# Nanobody mutations against a Sphingomonadales flavin reductase family protein

The surface that the nanobody (VHH) covers on this flavin reductase family protein from Sphingomonadales consists of short strand segments and neighbouring loops, with basic, hydrophobic and exposed backbone groups side by side. All structures and effects on binding described here come from calculation, not experiment.

Target sequence: MTVAEPEQPGFADAYRIAQRNVASSVHLITTQHRGMPAGMTATAVCSLSFDPHSMLICVNKSASIFDTIERAGSFAINVLSEEDGDIATMFGSTKLTPLRFQSGSWSKLNGNPILQSAVANIACRTISTMDVGTHRVFAANVVAVRTRENCRPLLYKAGEYCSAETLPPLARLMAA

Starting nanobody: EVQLVESGGGLVQAGGSLRLSCVASGIDIEDDDFAWYRQPPGNERDWVATIEGDDTEYADSVKGRFTVSRDNAKNTLYLQMNSLEPEDTATYYCWDTDAFIWGQGTLVTVSS

Structure prediction before any mutation:
Amino acid sequence: MTVAEPEQPGFADAYRIAQRNVASSVHLITTQHRGMPAGMTATAVCSLSFDPHSMLICVNKSASIFDTIERAGSFAINVLSEEDGDIATMFGSTKLTPLRFQSGSWSKLNGNPILQSAVANIACRTISTMDVGTHRVFAANVVAVRTRENCRPLLYKAGEYCSAETLPPLARLMAA
Amino acid sequence: EVQLVESGGGLVQAGGSLRLSCVASGIDIEDDDFAWYRQPPGNERDWVATIEGDDTEYADSVKGRFTVSRDNAKNTLYLQMNSLEPEDTATYYCWDTDAFIWGQGTLVTVSS
Repeated sequence: MTVAEPEQPGFADAYRIAQRNVASSVHLITTQHRGMPAGMTATAVCSLSFDPHSMLICVNKSASIFDTIERAGSFAINVLSEEDGDIATMFGSTKLTPLRFQSGSWSKLNGNPILQSAVANIACRTISTMDVGTHRVFAANVVAVRTRENCRPLLYKAGEYCSAETLPPLARLMAA
Repeated sequence: EVQLVESGGGLVQAGGSLRLSCVASGIDIEDDDFAWYRQPPGNERDWVATIEGDDTEYADSVKGRFTVSRDNAKNTLYLQMNSLEPEDTATYYCWDTDAFIWGQGTLVTVSS
């Protein structure tokens, strides 16, 4: 086991390898300004607090959604399902930007577009921001939530989309 | 299928007026929110106005000259354009913010 530090050669690769071992839920961040929708695929999304109900997202200031999300002051977090892999790829590629909202089933939540096939849709209103390096952190209050039953979240690990499996109960494993 | 069809464009002298229409099919216009955009020759599409329910909003360059409205019985969105200037020359598009559908556009040319 090797420890790498920022000043050493190869640190960037070591950090990238470490990050590839993180399994994350895949999200679609959506917003609109003056009726024009924008979106991006994201994994830098987490729950912040339950009092108030709040979420945190991180957006690269160079991303195409950045100006829209800043001006809108609100956005939706779409927790993607396993059936949403093509949409996740589409919103993760700048070449596919013209096609983004032309596939999928969409509605609105708190004025923002939401993907109906998602496991959950979380409508957010920005309350605070902080700039760190290339990114802006958005802290937001949750103002509405929609959840689908009987669907499985889309995960991402090591450059691949994957699915979650529930581990067997410990009592059953120990009995075997 | 949702469709939007703009009409009412044409050639007009500076200071003149035009009313653009956007006829919708496949939806009830009262259920959706809409915007007008315009694309000047050789430029990107610029926001002109938004109508959300009874609430309207306008770009600074058109405030006081342009009015957006709708006629739910005719399923038609309107853009009334007064005191037209050569800088208003563009192809005008209506945009359904719920269905993510553009109309085909209608050309407005304002001559001096």

Residues are numbered sequentially along each chain, without an antibody numbering scheme. On the target, Arg34 and Gly35 form a turn that leads into Met36 and Pro37 on a strand. Nearby are Phe101, in a loop, and the strand residues Trp106, Lys108 and Pro113.

The starting nanobody meets the turn and the adjoining strand with framework residues Tyr37, Trp47 and Trp102 and with Trp95 of CDR3. Its Asp33, Thr97 and Asp98 gather around target Lys108, while its Phe100 rests against target Pro37, Phe101, Trp106 and Pro113. Each mutant is compared with the template, the best design up to that point.

## F34Y

F34Y raises predicted affinity and becomes the template. Neither phenylalanine nor tyrosine at this CDR1 position holds a lasting contact with the target. The added hydroxyl may help the nanobody's own loop structure, but the contacts offer no explanation.

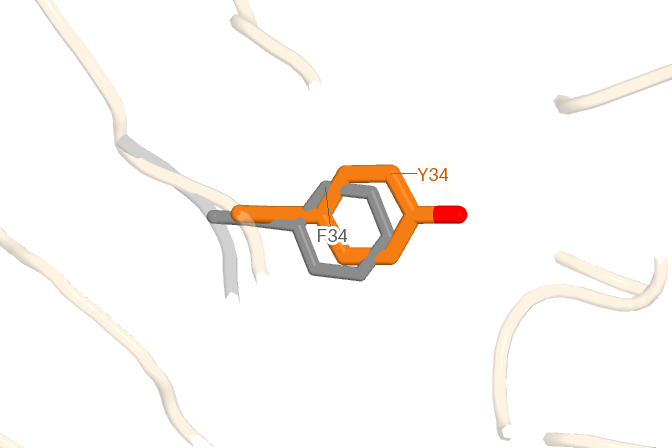
F34Y, with the old side chain in gray and the new in orange; target residues, blue in the close-ups, are too distant to appear here. Each close-up shows one of several predicted models, with close polar atoms joined by dashes; a bond that most other predictions lack is treated as absent in the text.

## D33Q/W95H/F100L

The D33Q/W95H/F100L mutant ranks far worse and is set aside. It has no reliably modelled binding position, so its contacts are unknown. In the template, Asp33 forms a salt bridge with target Lys108, Trp95 hydrogen-bonds to the target's Gly35 backbone, and Phe100 lies against its Pro37, Phe101 and Trp106. The mutations remove a charge and shrink both aromatic side chains, and their separate costs cannot be resolved.

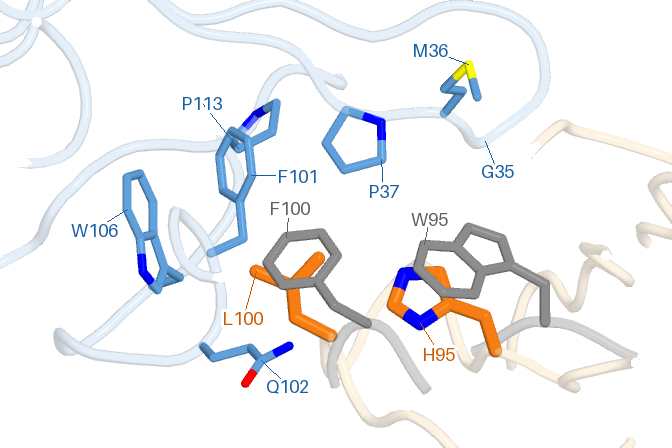
F100L and W95H near target Gly35, Met36, Pro37, Phe101 and Trp106.

## D33Y

With D33Y alone, predicted affinity is much lower, and no dependable complex emerges. Tyrosine is bulky and neutral, so it cannot reproduce the salt bridge between this CDR1 aspartate and target Lys108. Losing that pairing is a likely cause, and Asp33 stays.

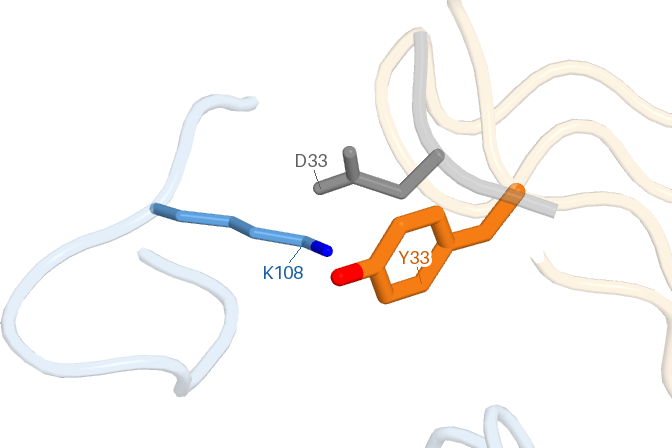
D33Y beside target Lys108.

## D28N/I29V/Y34L

D28N/I29V/Y34L ranks far below the template, which is retained. None of the original CDR1 residues engages the target steadily, yet the mutant's placement becomes uncertain. A change in the loop that presents Asp33 is conceivable, although the contacts do not identify a cause.

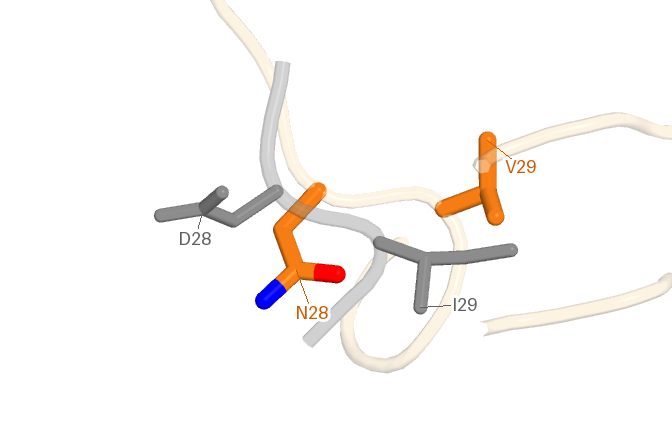
D28N and I29V, with no target residue near enough to draw.

## F100V

Predicted affinity falls sharply with F100V, and the complex is no longer well defined. The template's Phe100 extends from CDR3 onto target Pro37, Phe101 and Trp106, whose rings suit a flat aromatic partner. Valine is also hydrophobic but is probably too short to cover them. Phenylalanine is kept.

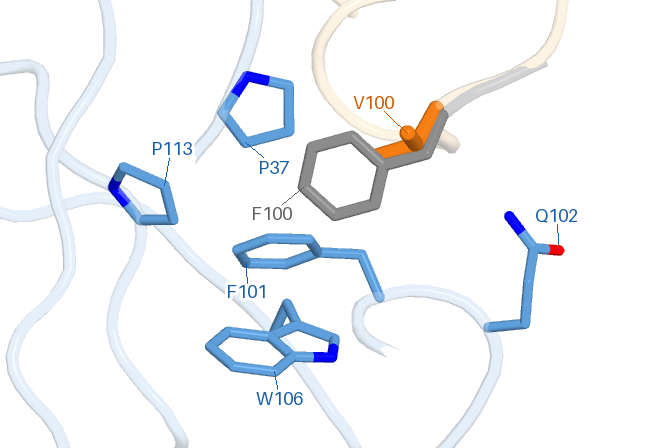
F100V, superimposed on the template's pose, with target Pro37, Phe101, Trp106 and Pro113.

## D33S/T97E/F100Y

Combining D33S/T97E/F100Y gives a far worse rank and no trustworthy binding geometry. Serine removes the Asp33 charge facing target Lys108. Glutamate replaces the compact Thr97, which fits against target Gly35 and hydrogen-bonds to Lys108, and tyrosine brings a hydroxyl to the hydrophobic patch. Any of these could contribute, and none is carried forward.

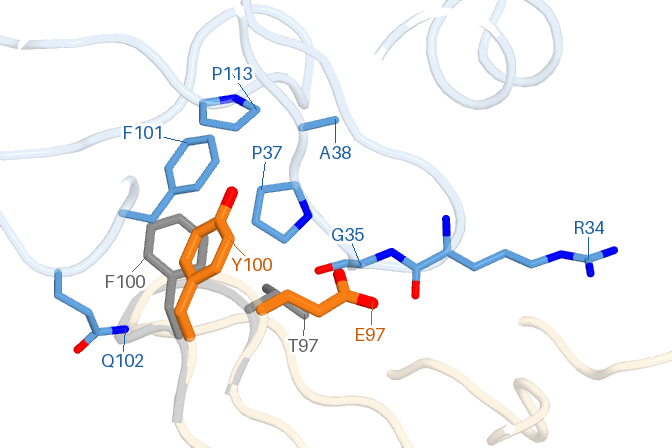
F100Y and T97E, overlaid on the template's pose, with target Arg34, Gly35, Pro37 and Phe101.

## D98E

D98E ranks far worse, leaving the template unchanged. Asp98 in CDR3 both lies against target Lys108 and forms a salt bridge with it, whereas the mutant cannot be placed with confidence. Glutamate keeps the charge and adds only a methylene, which suggests that the reach of the carboxylate matters here.

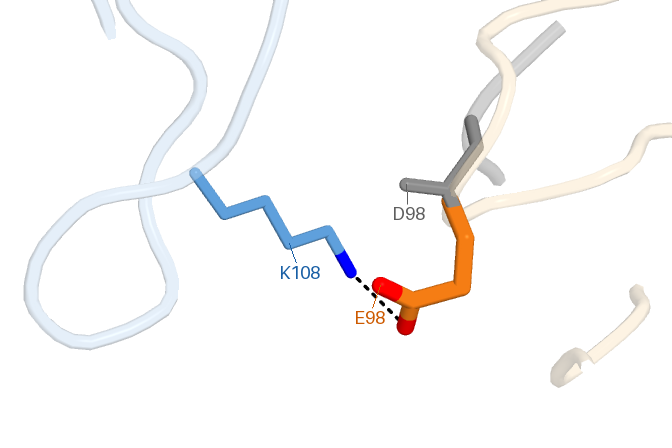
D98E next to target Lys108.

## T56I

Predicted affinity is higher with T56I, which joins F34Y in the template. This CDR2 position has no persistent target contact before or after the mutation. Isoleucine keeps threonine's β-branching and drops its hydroxyl, possibly improving packing within the nanobody, but the interface does not account for the gain.

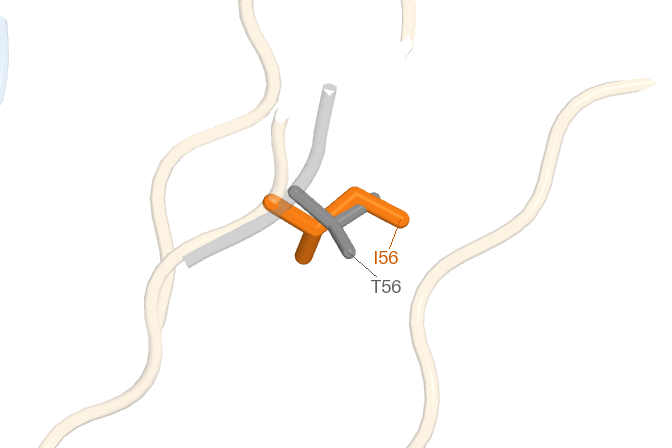
T56I, with no target residue within drawing range.

## D28N

On its own, D28N leaves the rank essentially unchanged and is not adopted. Neither side chain maintains contact with the target, so this CDR1 charge appears dispensable. The result suggests that the earlier D28N/I29V/Y34L loss arises from the other mutations or from the combination.

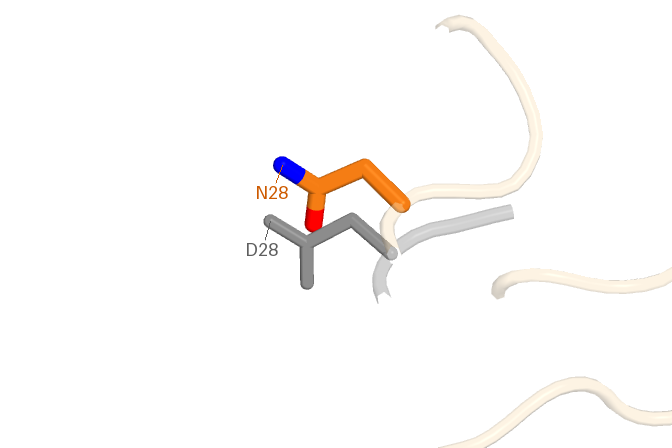
D28N, too far from the target for any of its residues to be shown.

## T50W

The T50W mutant has much lower predicted affinity and is discarded. Thr50 in CDR2 only grazes target Arg34 and Gly35, and with tryptophan no convincing complex is obtained. The large indole probably crowds the turn, so a light contact need not mean there is room to fill.

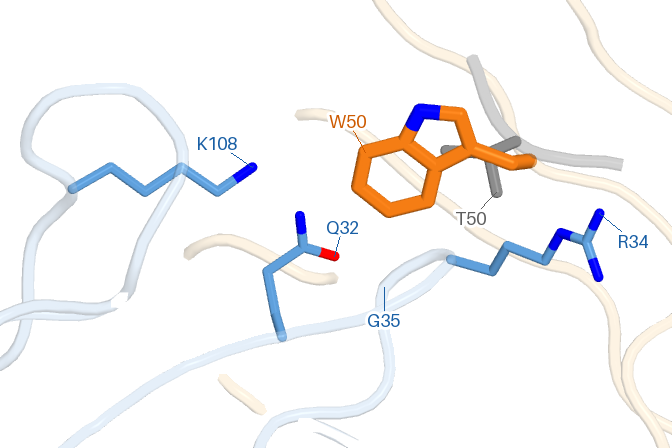
T50W with target Gln32, Arg34, Gly35 and Lys108.

## D33K

D33K also ranks far behind the template, with its binding position unresolved. It puts a positive charge where Asp33 pairs with target Lys108, presumably turning attraction into repulsion. Every mutant lacking this aspartate fares very poorly, consistent with a need for the salt bridge, and Asp33 remains.

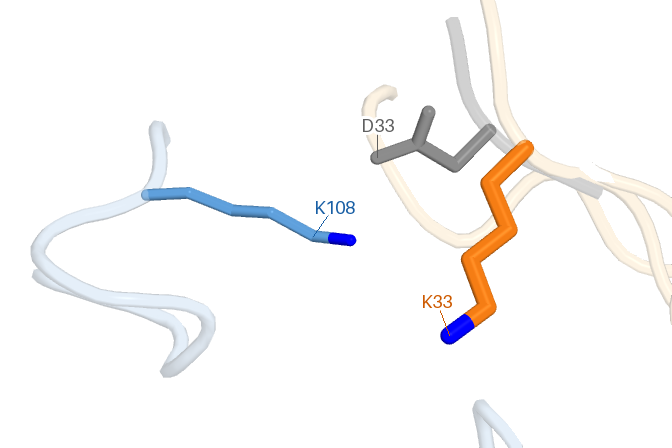
D33K opposite target Lys108.

## I29V/D32H/D54E

I29V/D32H/D54E ranks better, and all three mutations enter the template. Positions 29 and 32 in CDR1 and 54 in CDR2 lack steady target contacts in either form, so the gain is unexplained and cannot be assigned to one mutation. Since Val29 is tolerated here, Y34L becomes the main suspect in the D28N/I29V/Y34L loss, though it is not tested alone.

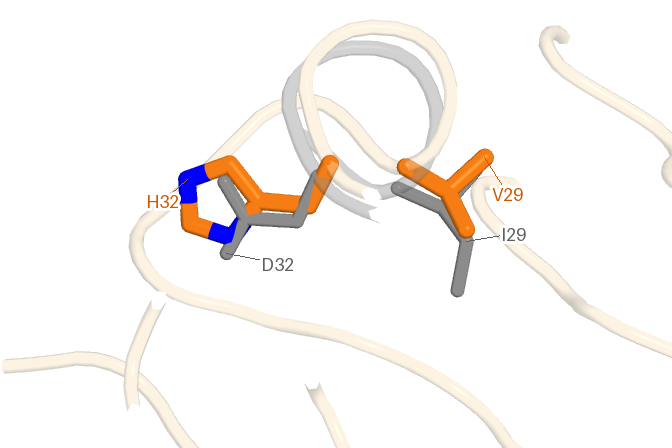
I29V and D32H, with no target residue close enough to include.

## A35S

A35S lowers predicted affinity, so alanine is retained. Ala35 in CDR1 just brushes target Arg34, while serine forms a hydrogen bond to that residue's backbone. The new bond may fail to repay the cost of stripping water from the hydroxyl.

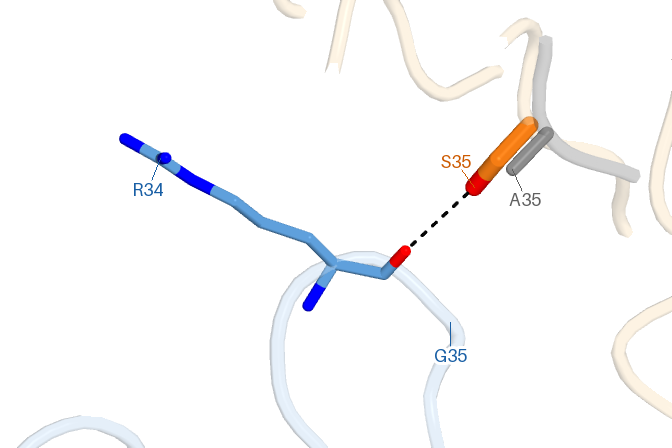
A35S beside target Arg34 and Gly35.

## T50E/W95N/D98Y

For T50E/W95N/D98Y the rank is far worse, and no reliable arrangement on the target is found. The mutant places a charge beside the target's turn, removes the Trp95 indole from target Gly35, Met36 and Pro37, and gives up the Asp98 salt bridge to target Lys108. These effects cannot be separated, and the template stands.

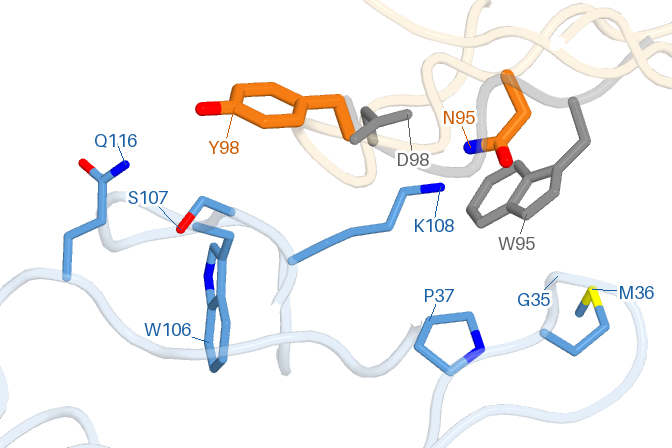
D98Y and W95N with target Gly35, Met36, Pro37 and Lys108.

## W95Y

Predicted affinity is lower with W95Y, which is not kept. Trp95 in CDR3 spans target Gly35, Met36 and Pro37 and hydrogen-bonds to the Gly35 backbone, whereas tyrosine retains only the Met36 contact. The indole's breadth and its NH donor probably both contribute, in keeping with the poor ranks of the mutants containing W95H or W95N.

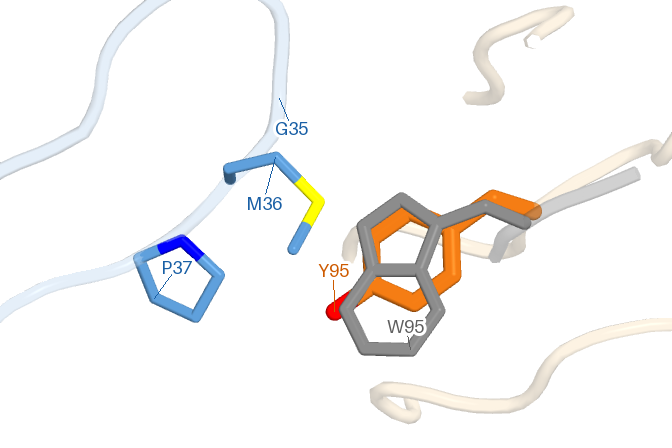
W95Y against target Gly35, Met36 and Pro37.

## Final design

The best design carries I29V/D32H/F34Y/D54E/T56I and ranks far better than the start. Its interface is confidently predicted and uses the same nanobody residues as before; none of the retained mutations contacts the target steadily.

Final nanobody: EVQLVESGGGLVQAGGSLRLSCVASGIDVEDHDYAWYRQPPGNERDWVATIEGEDIEYADSVKGRFTVSRDNAKNTLYLQMNSLEPEDTATYYCWDTDAFIWGQGTLVTVSS

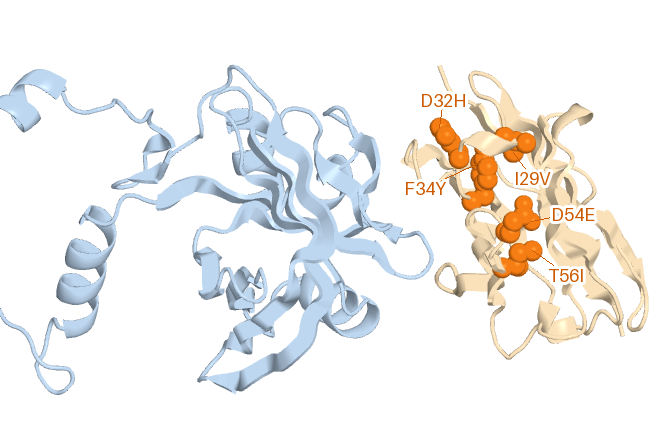
The final complex, with the target in pale blue, the nanobody in pale orange and side chains that differ from the start as orange spheres.

## What the predictions favor

Against this target, the predictions favor aspartates at nanobody positions 33 and 98 to pair with target Lys108. They favor tryptophan at 95 to cover the target's Gly35–Pro37 stretch and bond to its backbone, and phenylalanine at 100 for the patch formed by target Pro37, Phe101 and Trp106. Nanobody Thr97, Tyr37, Trp47 and Trp102 complete the interface, although the first is changed only in combination and the others are untested.

Changes to avoid in the nanobody are a neutral or positive residue at 33, a longer acid at 98, smaller side chains at 95 or 100, bulk at 50 and a hydroxyl at 35. The predicted gains come from CDR1 and CDR2 positions outside the direct contacts, with the interface residues left intact.